# A nanobody against a viral thioredoxin domain

The starting design was a 123-residue nanobody that sat against several loops and a short stretch of helix on its target, a thioredoxin domain-containing protein from a viral metagenome. All structures and binding effects described here came from computational prediction, with nothing measured at the bench.

Target sequence: MKYHRGTEKQKSSKPITIGLVYAEWCGHCQALKPEWEKLKETLSKNKKCNIFEVEDSDVNKDAKLKSVGKKINGGSIQVNGFPTLFKILNGNVEYYNGERTFDALLKWANRTFSYGGKTRKNRRNQVTRKNRV

Starting nanobody: QVQLQESGGGLVQAGGSLRLSCAASERISGNYVLGWFRQAPGREREFLAQIRWSDGSTYYAESVKDRTTISRDNAKNTVYLEMNNLNADDTGIYFCAARRYNPRQYDYEYIYWGQGTQVTVSS

Predicted complex (target, then binder):
Amino acid sequence: MKYHRGTEKQKSSKPITIGLVYAEWCGHCQALKPEWEKLKETLSKNKKCNIFEVEDSDVNKDAKLKSVGKKINGGSIQVNGFPTLFKILNGNVEYYNGERTFDALLKWANRTFSYGGKTRKNRRNQVTRKNRV
Amino acid sequence: QVQLQESGGGLVQAGGSLRLSCAASERISGNYVLGWFRQAPGREREFLAQIRWSDGSTYYAESVKDRTTISRDNAKNTVYLEMNNLNADDTGIYFCAARRYNPRQYDYEYIYWGQGTQVTVSS
């Protein structure tokens, strides 16, 4: 099992980035894969979402993470284990730690997506505190 | 803190086999996974195999699965890597590494690393 990604240098001005950092040897990543594939298929139809993914051994991993991390105000993508699921919206990063089902992932991806949804994640406060982990 | 020491490297003829050992400085608890990686000149570090200490379950990189075996000796606090049918592409520094096991949500990064042992495959 592997994800195939070309160079991620195409402009991406979409307001939401949904990302995955994974490792080929990671059992939890292998368990996530079918749910993630359904999520990607669904979100590929959403013109407001950009999908990011990178495998731990990718020779361009650090450059890709640094590039996507430029969307984050005053922070970077934190990777302490696999899988790491994250969302970037309006300069804020939110890490996902819920159920890894398609339905739960999709709800999370959309929660701050809709203009009428009213939920704005204030992850800046949490990201600042997370820098101490 | 776990210190890891690899041994068994050296010069090996193409078509031959090797057996590497990795001794841990402390008794490995059941919540660790030990793995083997290698790094060829000019390339990124490559995962080869891992073994969960608690139950001995294994996972292998697809590229080497058919000729590689990882095993452990609980009494000696040691993990082994055997690899057969070596060729020049197997030349590199082989590293033993350890990470914590978490059955619930994350596989932790490998954070404990040995210094590595050189394997050179000659034709």

Residues are numbered sequentially along each chain, without an antibody numbering scheme.

The binder's Phe47, Tyr59, Arg99, Asp107 and Tyr110 gathered around target Trp25, whose backbone made a hydrogen bond with binder Gln50. The binder's long CDR3 loop also reached target Cys26, Gly27, His28, Gly81, Phe82, Asn97 and Arg100. Elsewhere, Tyr59 in CDR2 hydrogen-bonded to target Gln30, and framework Glu44 rested against target Val59.

Each candidate carried one replacement in the binder and was compared with the reference, the best design up to that point.

## CDR3 around target Trp25

Y108D replaced a binder tyrosine that only grazed target Trp25 and Asn80. The change was predicted to be neutral, so the starting design remained the reference. Aspartate kept a faint contact with Trp25, suggesting that the ring had contributed little.

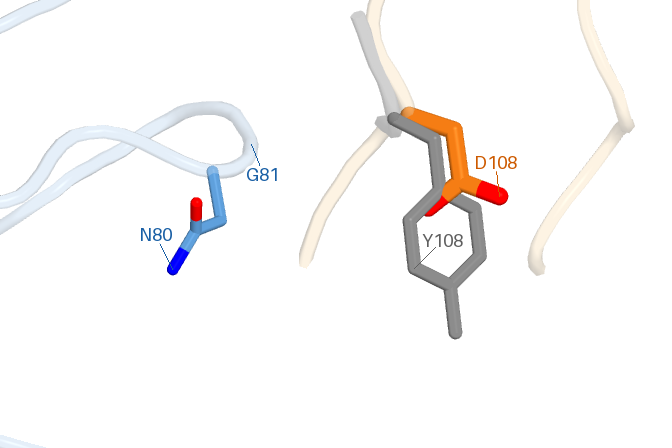
Y108D near target Asn80 and Gly81, with the old side chain in gray, the new one in orange and target residues in blue. Throughout, dashed lines are the polar contacts of just the one model drawn; the description keeps to bonds found in a majority of the models.

D107K reversed the charge of binder Asp107, which lay against target Trp25 and Cys26, hydrogen-bonded to the backbone of Gly27 and His28, and paired its own backbone with that of Phe82. The calculation strongly disfavored it. No reliable pose emerged, but lysine may have been too long for the site.

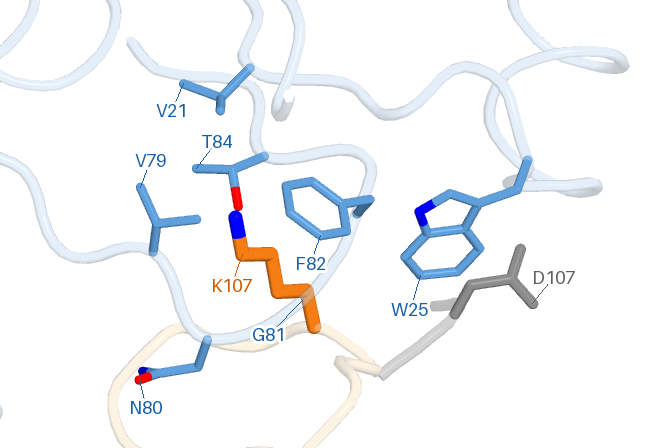
D107K laid onto the earlier pose, with target residues including Trp25, Gly81 and Phe82.

R99N put a short amide in place of binder Arg99, which leaned on target Trp25. This was expected to hurt binding badly. The complex could not be modelled with confidence, perhaps because asparagine lacked the reach and charge that let arginine lie across an aromatic ring.

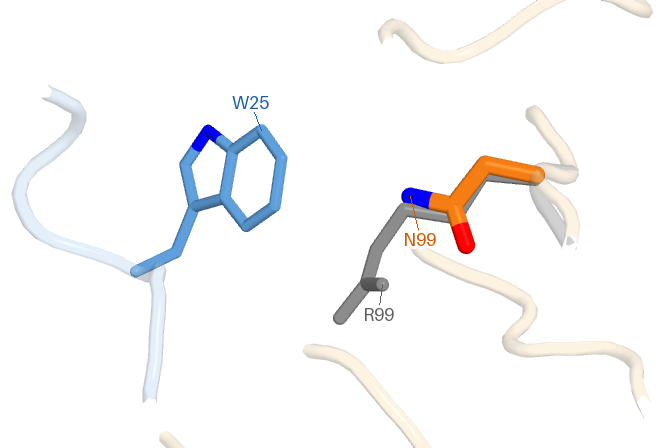
R99N laid onto the earlier pose beside target Trp25.

R99D brought a negative charge to the same contact with target Trp25. It was predicted to be highly deleterious, and the binder's placement was uncertain. The electron-rich face of tryptophan attracts cations, so a carboxylate was plausibly a poor partner.

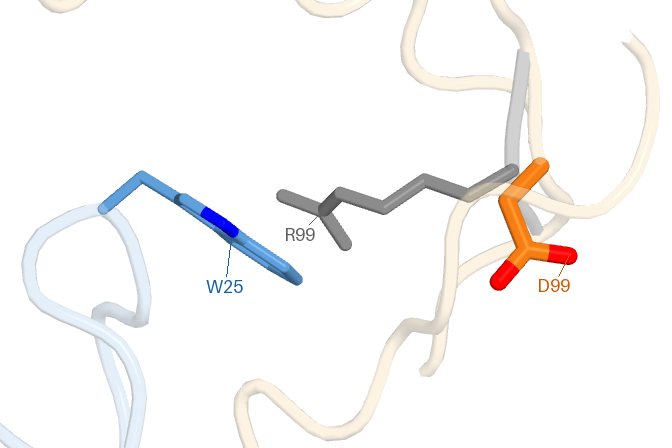
R99D superimposed on the earlier pose, with target Trp25.

R99F offered target Trp25 an aromatic neighbor instead of the arginine. The calculation heavily disfavored this candidate and gave no dependable pose. Bulk and a flat surface were apparently not enough to stand in for arginine.

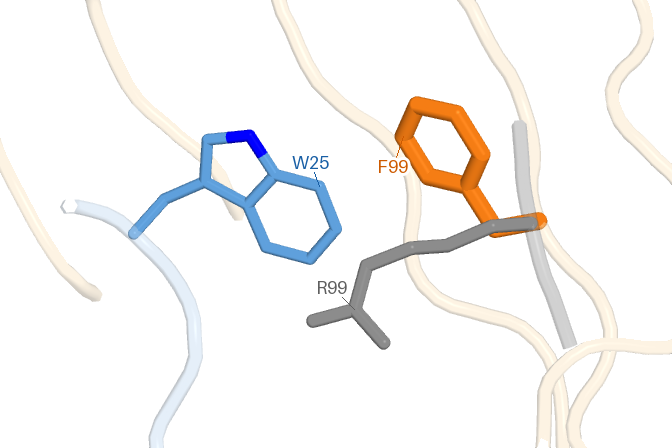
R99F and target Trp25, with the variant placed on the earlier pose.

## The loop between target His28 and Phe82

R104G removed the side chain of binder Arg104, which had only brushed target His28. The replacement was expected to help, and this candidate became the reference. Gly104 made a backbone hydrogen bond to His28. Glycine can adopt backbone angles that other residues resist, which may have let the loop turn toward the histidine.

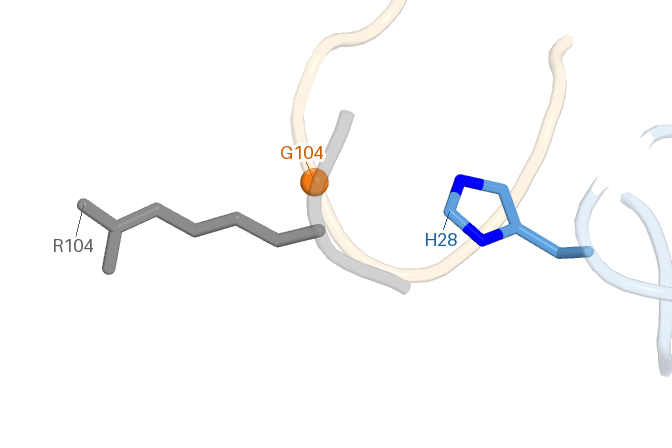
R104G next to target His28.

E109P, made with Gly104 in place, exchanged a binder glutamate that rested on target Phe82. It was strongly favored by the calculation, and the reference now carried R104G/E109P. Proline lay against the same phenylalanine, so the gain came without a new partner. Its nonpolar ring probably suited an aromatic surface better than a charged side chain did, and its restricted backbone may have steadied the loop.

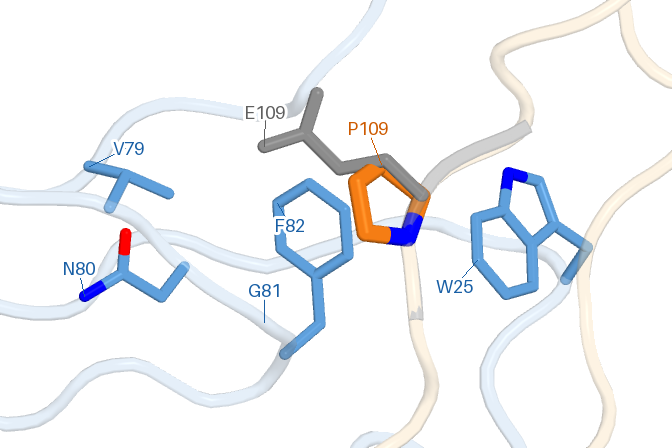
E109P among target Trp25, Val79, Asn80, Gly81 and Phe82.

D107Y placed a large ring where binder Asp107 met target Trp25 through His28 and the backbone of Phe82. The predicted effect was severely deleterious. Tyrosine touched Trp25, Cys26 and His28 and kept the Phe82 bond, but lost the hydrogen bonds to Gly27 and His28. As with lysine, size was a likely problem.

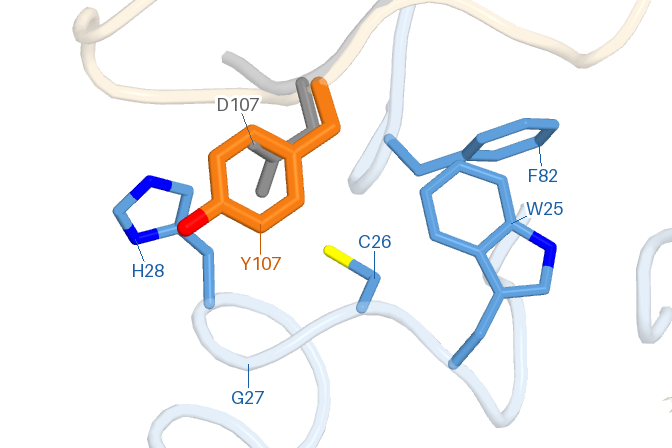
D107Y with target Trp25, Cys26, Gly27, His28 and Phe82.

P109S swapped the binder proline lying on target Phe82 for a small polar residue. This was expected to hurt a great deal, and no trustworthy pose was found. Serine, like glutamate, offered neither a nonpolar ring nor a constrained backbone, consistent with either property mattering here.

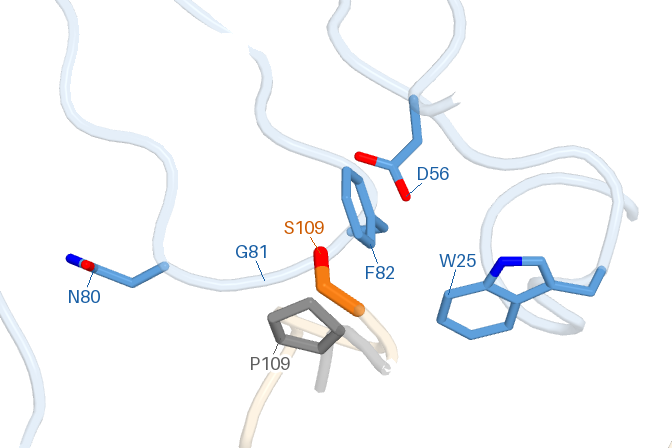
P109S laid onto the earlier pose near target Trp25, Gly81 and Phe82.

## Along target Gly81, Cys26 and Arg100

Y106W enlarged the binder ring that covered target Gly81. The calculation was indifferent, and the reference stayed at R104G/E109P. Tryptophan covered Gly81 too. Because glycine leaves its backbone exposed, either flat ring could presumably lie there.

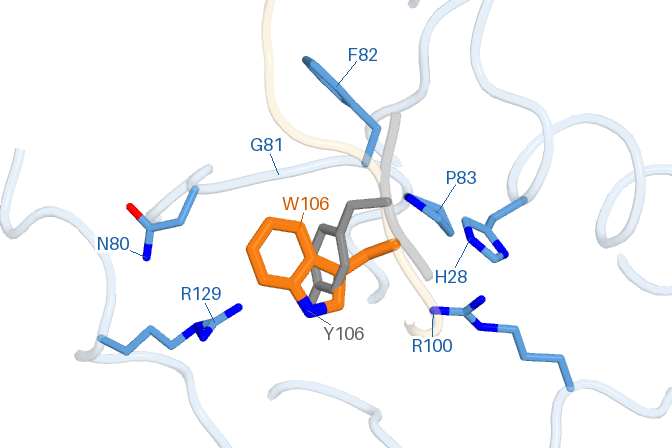
Y106W with target residues including Asn80, Gly81, Phe82 and Pro83.

D107S shortened the binder aspartate that hydrogen-bonded to target Gly27 and His28. It was predicted to be neutral and was not carried forward. Serine lost both bonds while keeping the contacts with target Trp25 and Cys26 and the backbone pairing with Phe82. The charge and those bonds therefore seemed dispensable when the side chain was small, and their loss alone could not explain the tyrosine result.

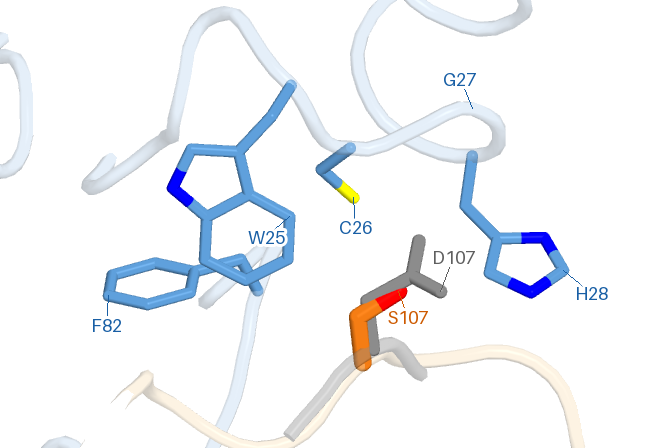
D107S beside target Trp25, Cys26, Gly27, His28 and Phe82.

Q105G stripped the side chain from binder Gln105, which in the reference held target Arg100 through a backbone hydrogen bond. It was expected neither to help nor to hurt, so glutamine stayed. Glycine made the same bond, as befits a contact that needs no side chain.

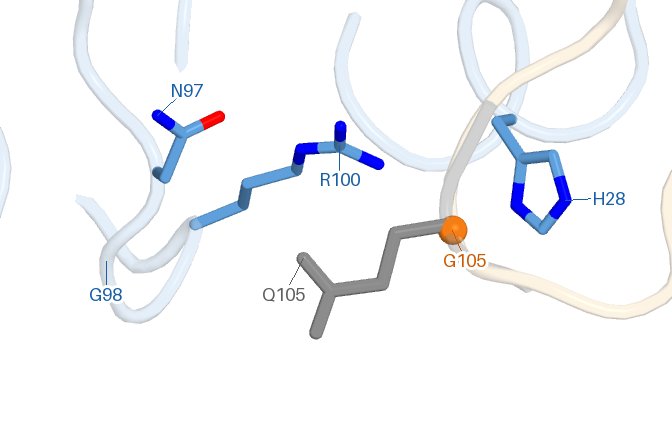
Q105G with target His28, Asn97, Gly98 and Arg100.

D107T introduced a branched side chain where binder Asp107 nestled against target Trp25 and Cys26. The calculation disfavored it. Threonine made the same contacts as serine had, but neighboring binder Tyr106 came away from target Gly81. An extra methyl group so near the backbone may have nudged the loop out of position.

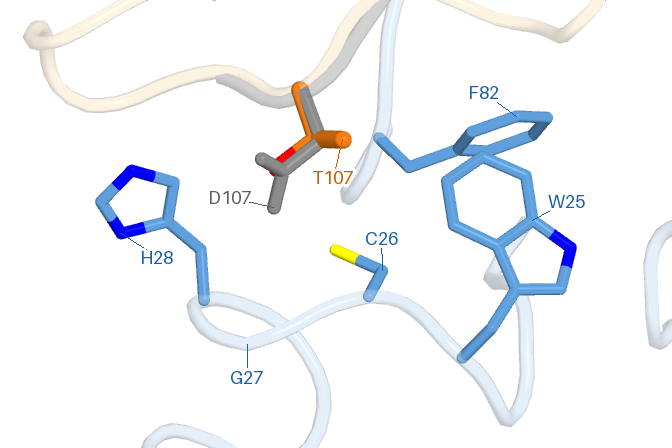
D107T among target Trp25, Cys26, Gly27, His28 and Phe82.

## The neighbors of target Trp25

R99L made the binder's arginine contact with target Trp25 purely aliphatic. It was predicted to be strongly deleterious. Leucine still touched Trp25, but binder Asp107 shifted its packing from Trp25 to target His28, and binder Glu44 picked up target Ser57. A hydrophobic contact alone apparently did not preserve the arrangement around the tryptophan.

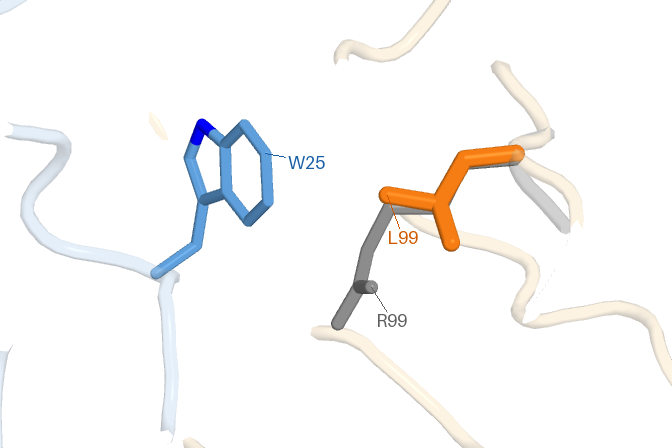
R99L at target Trp25, with the old binder laid onto the new pose.

Y108W enlarged the binder tyrosine that skimmed target Trp25 and Asn80. Predicted binding was essentially unchanged, and the reference stood. Tryptophan made the same glancing contacts, while binder Tyr106 traded target Gly81 for Pro83. Together with Y108D, this suggested a tolerant position at the edge of the interface.

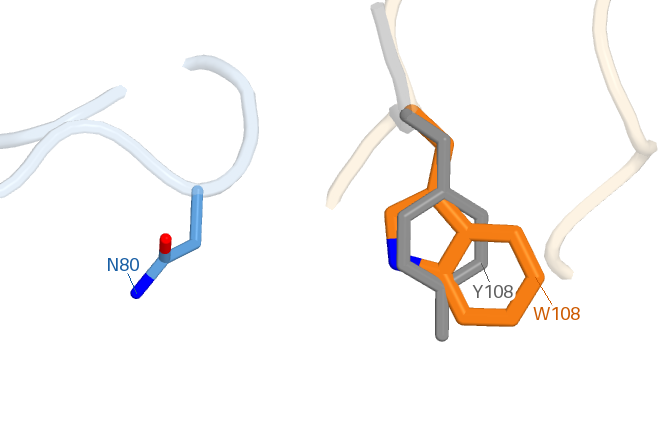
Y108W near target Asn80.

R99Y set a phenol ring where binder Arg99 met target Trp25. The replacement was expected to hurt substantially. Tyrosine kept that contact, binder Gln50 now packed against Trp25, and binder Tyr59 gained packing and a hydrogen bond with target Glu24. Meanwhile, binder Phe37 lost the contact it had with Trp25 in the reference, and binder Glu44 left target Asp58. The new contacts evidently did not make up for the missing arginine.

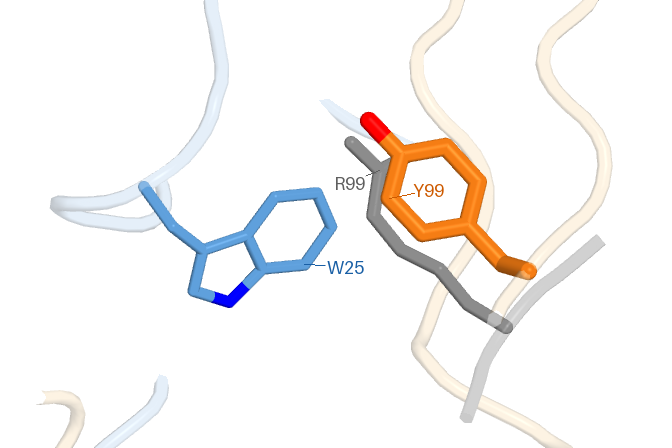
R99Y against target Trp25.

R99V substituted a short, branched side chain for the binder arginine on target Trp25. It was sharply disfavored by the calculation. With no convincing pose, there were no contacts to explain why, though valine again lacked arginine's length and charge.

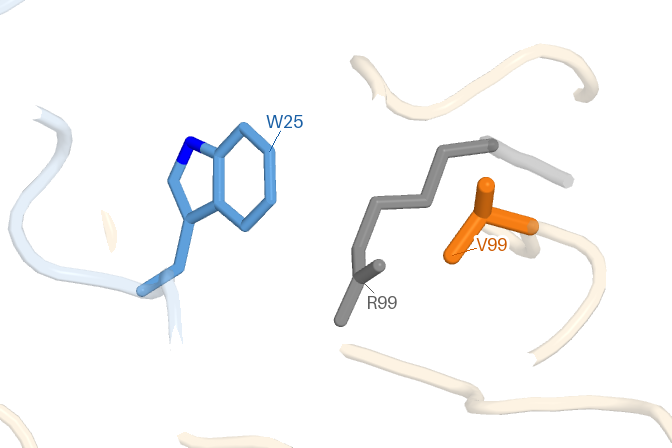
R99V overlaid on the earlier pose, with target Trp25.

## The interface as a whole

The best design was R104G/E109P, which had a confidently modelled interface and was strongly favored over the starting nanobody.

Final nanobody: QVQLQESGGGLVQAGGSLRLSCAASERISGNYVLGWFRQAPGREREFLAQIRWSDGSTYYAESVKDRTTISRDNAKNTVYLEMNNLNADDTGIYFCAARRYNPGQYDYPYIYWGQGTQVTVSS

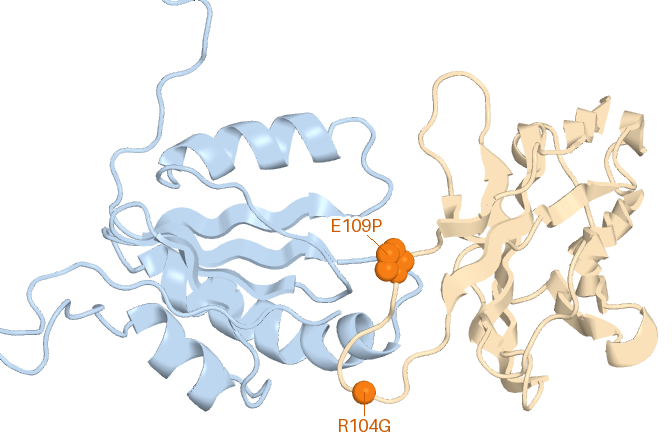
The final complex, with the target in pale blue, the binder in pale orange and the replacements R104G/E109P as orange spheres.

The predictions favored a binder that enclosed target Trp25, here with Phe37, Phe47, Tyr59, Arg99, Asp107 and Tyr110, plus a hydrogen bond from Gln50. Of these, only positions 99 and 107 were varied. Position 99 called for arginine, plausibly for a cation–π interaction, and the amide, acidic, aliphatic and aromatic alternatives tried were all strongly disfavored. Position 107 suited a compact aspartate or serine, with its backbone paired to target Phe82. Threonine, and especially lysine or tyrosine, were the choices to avoid there.

Elsewhere in CDR3, the calculation preferred glycine at 104, bonded through its backbone to target His28, and proline over glutamate or serine at 109, against target Phe82. It accepted either tyrosine or tryptophan at 106 and was indifferent to the replacements tried at 105 and 108.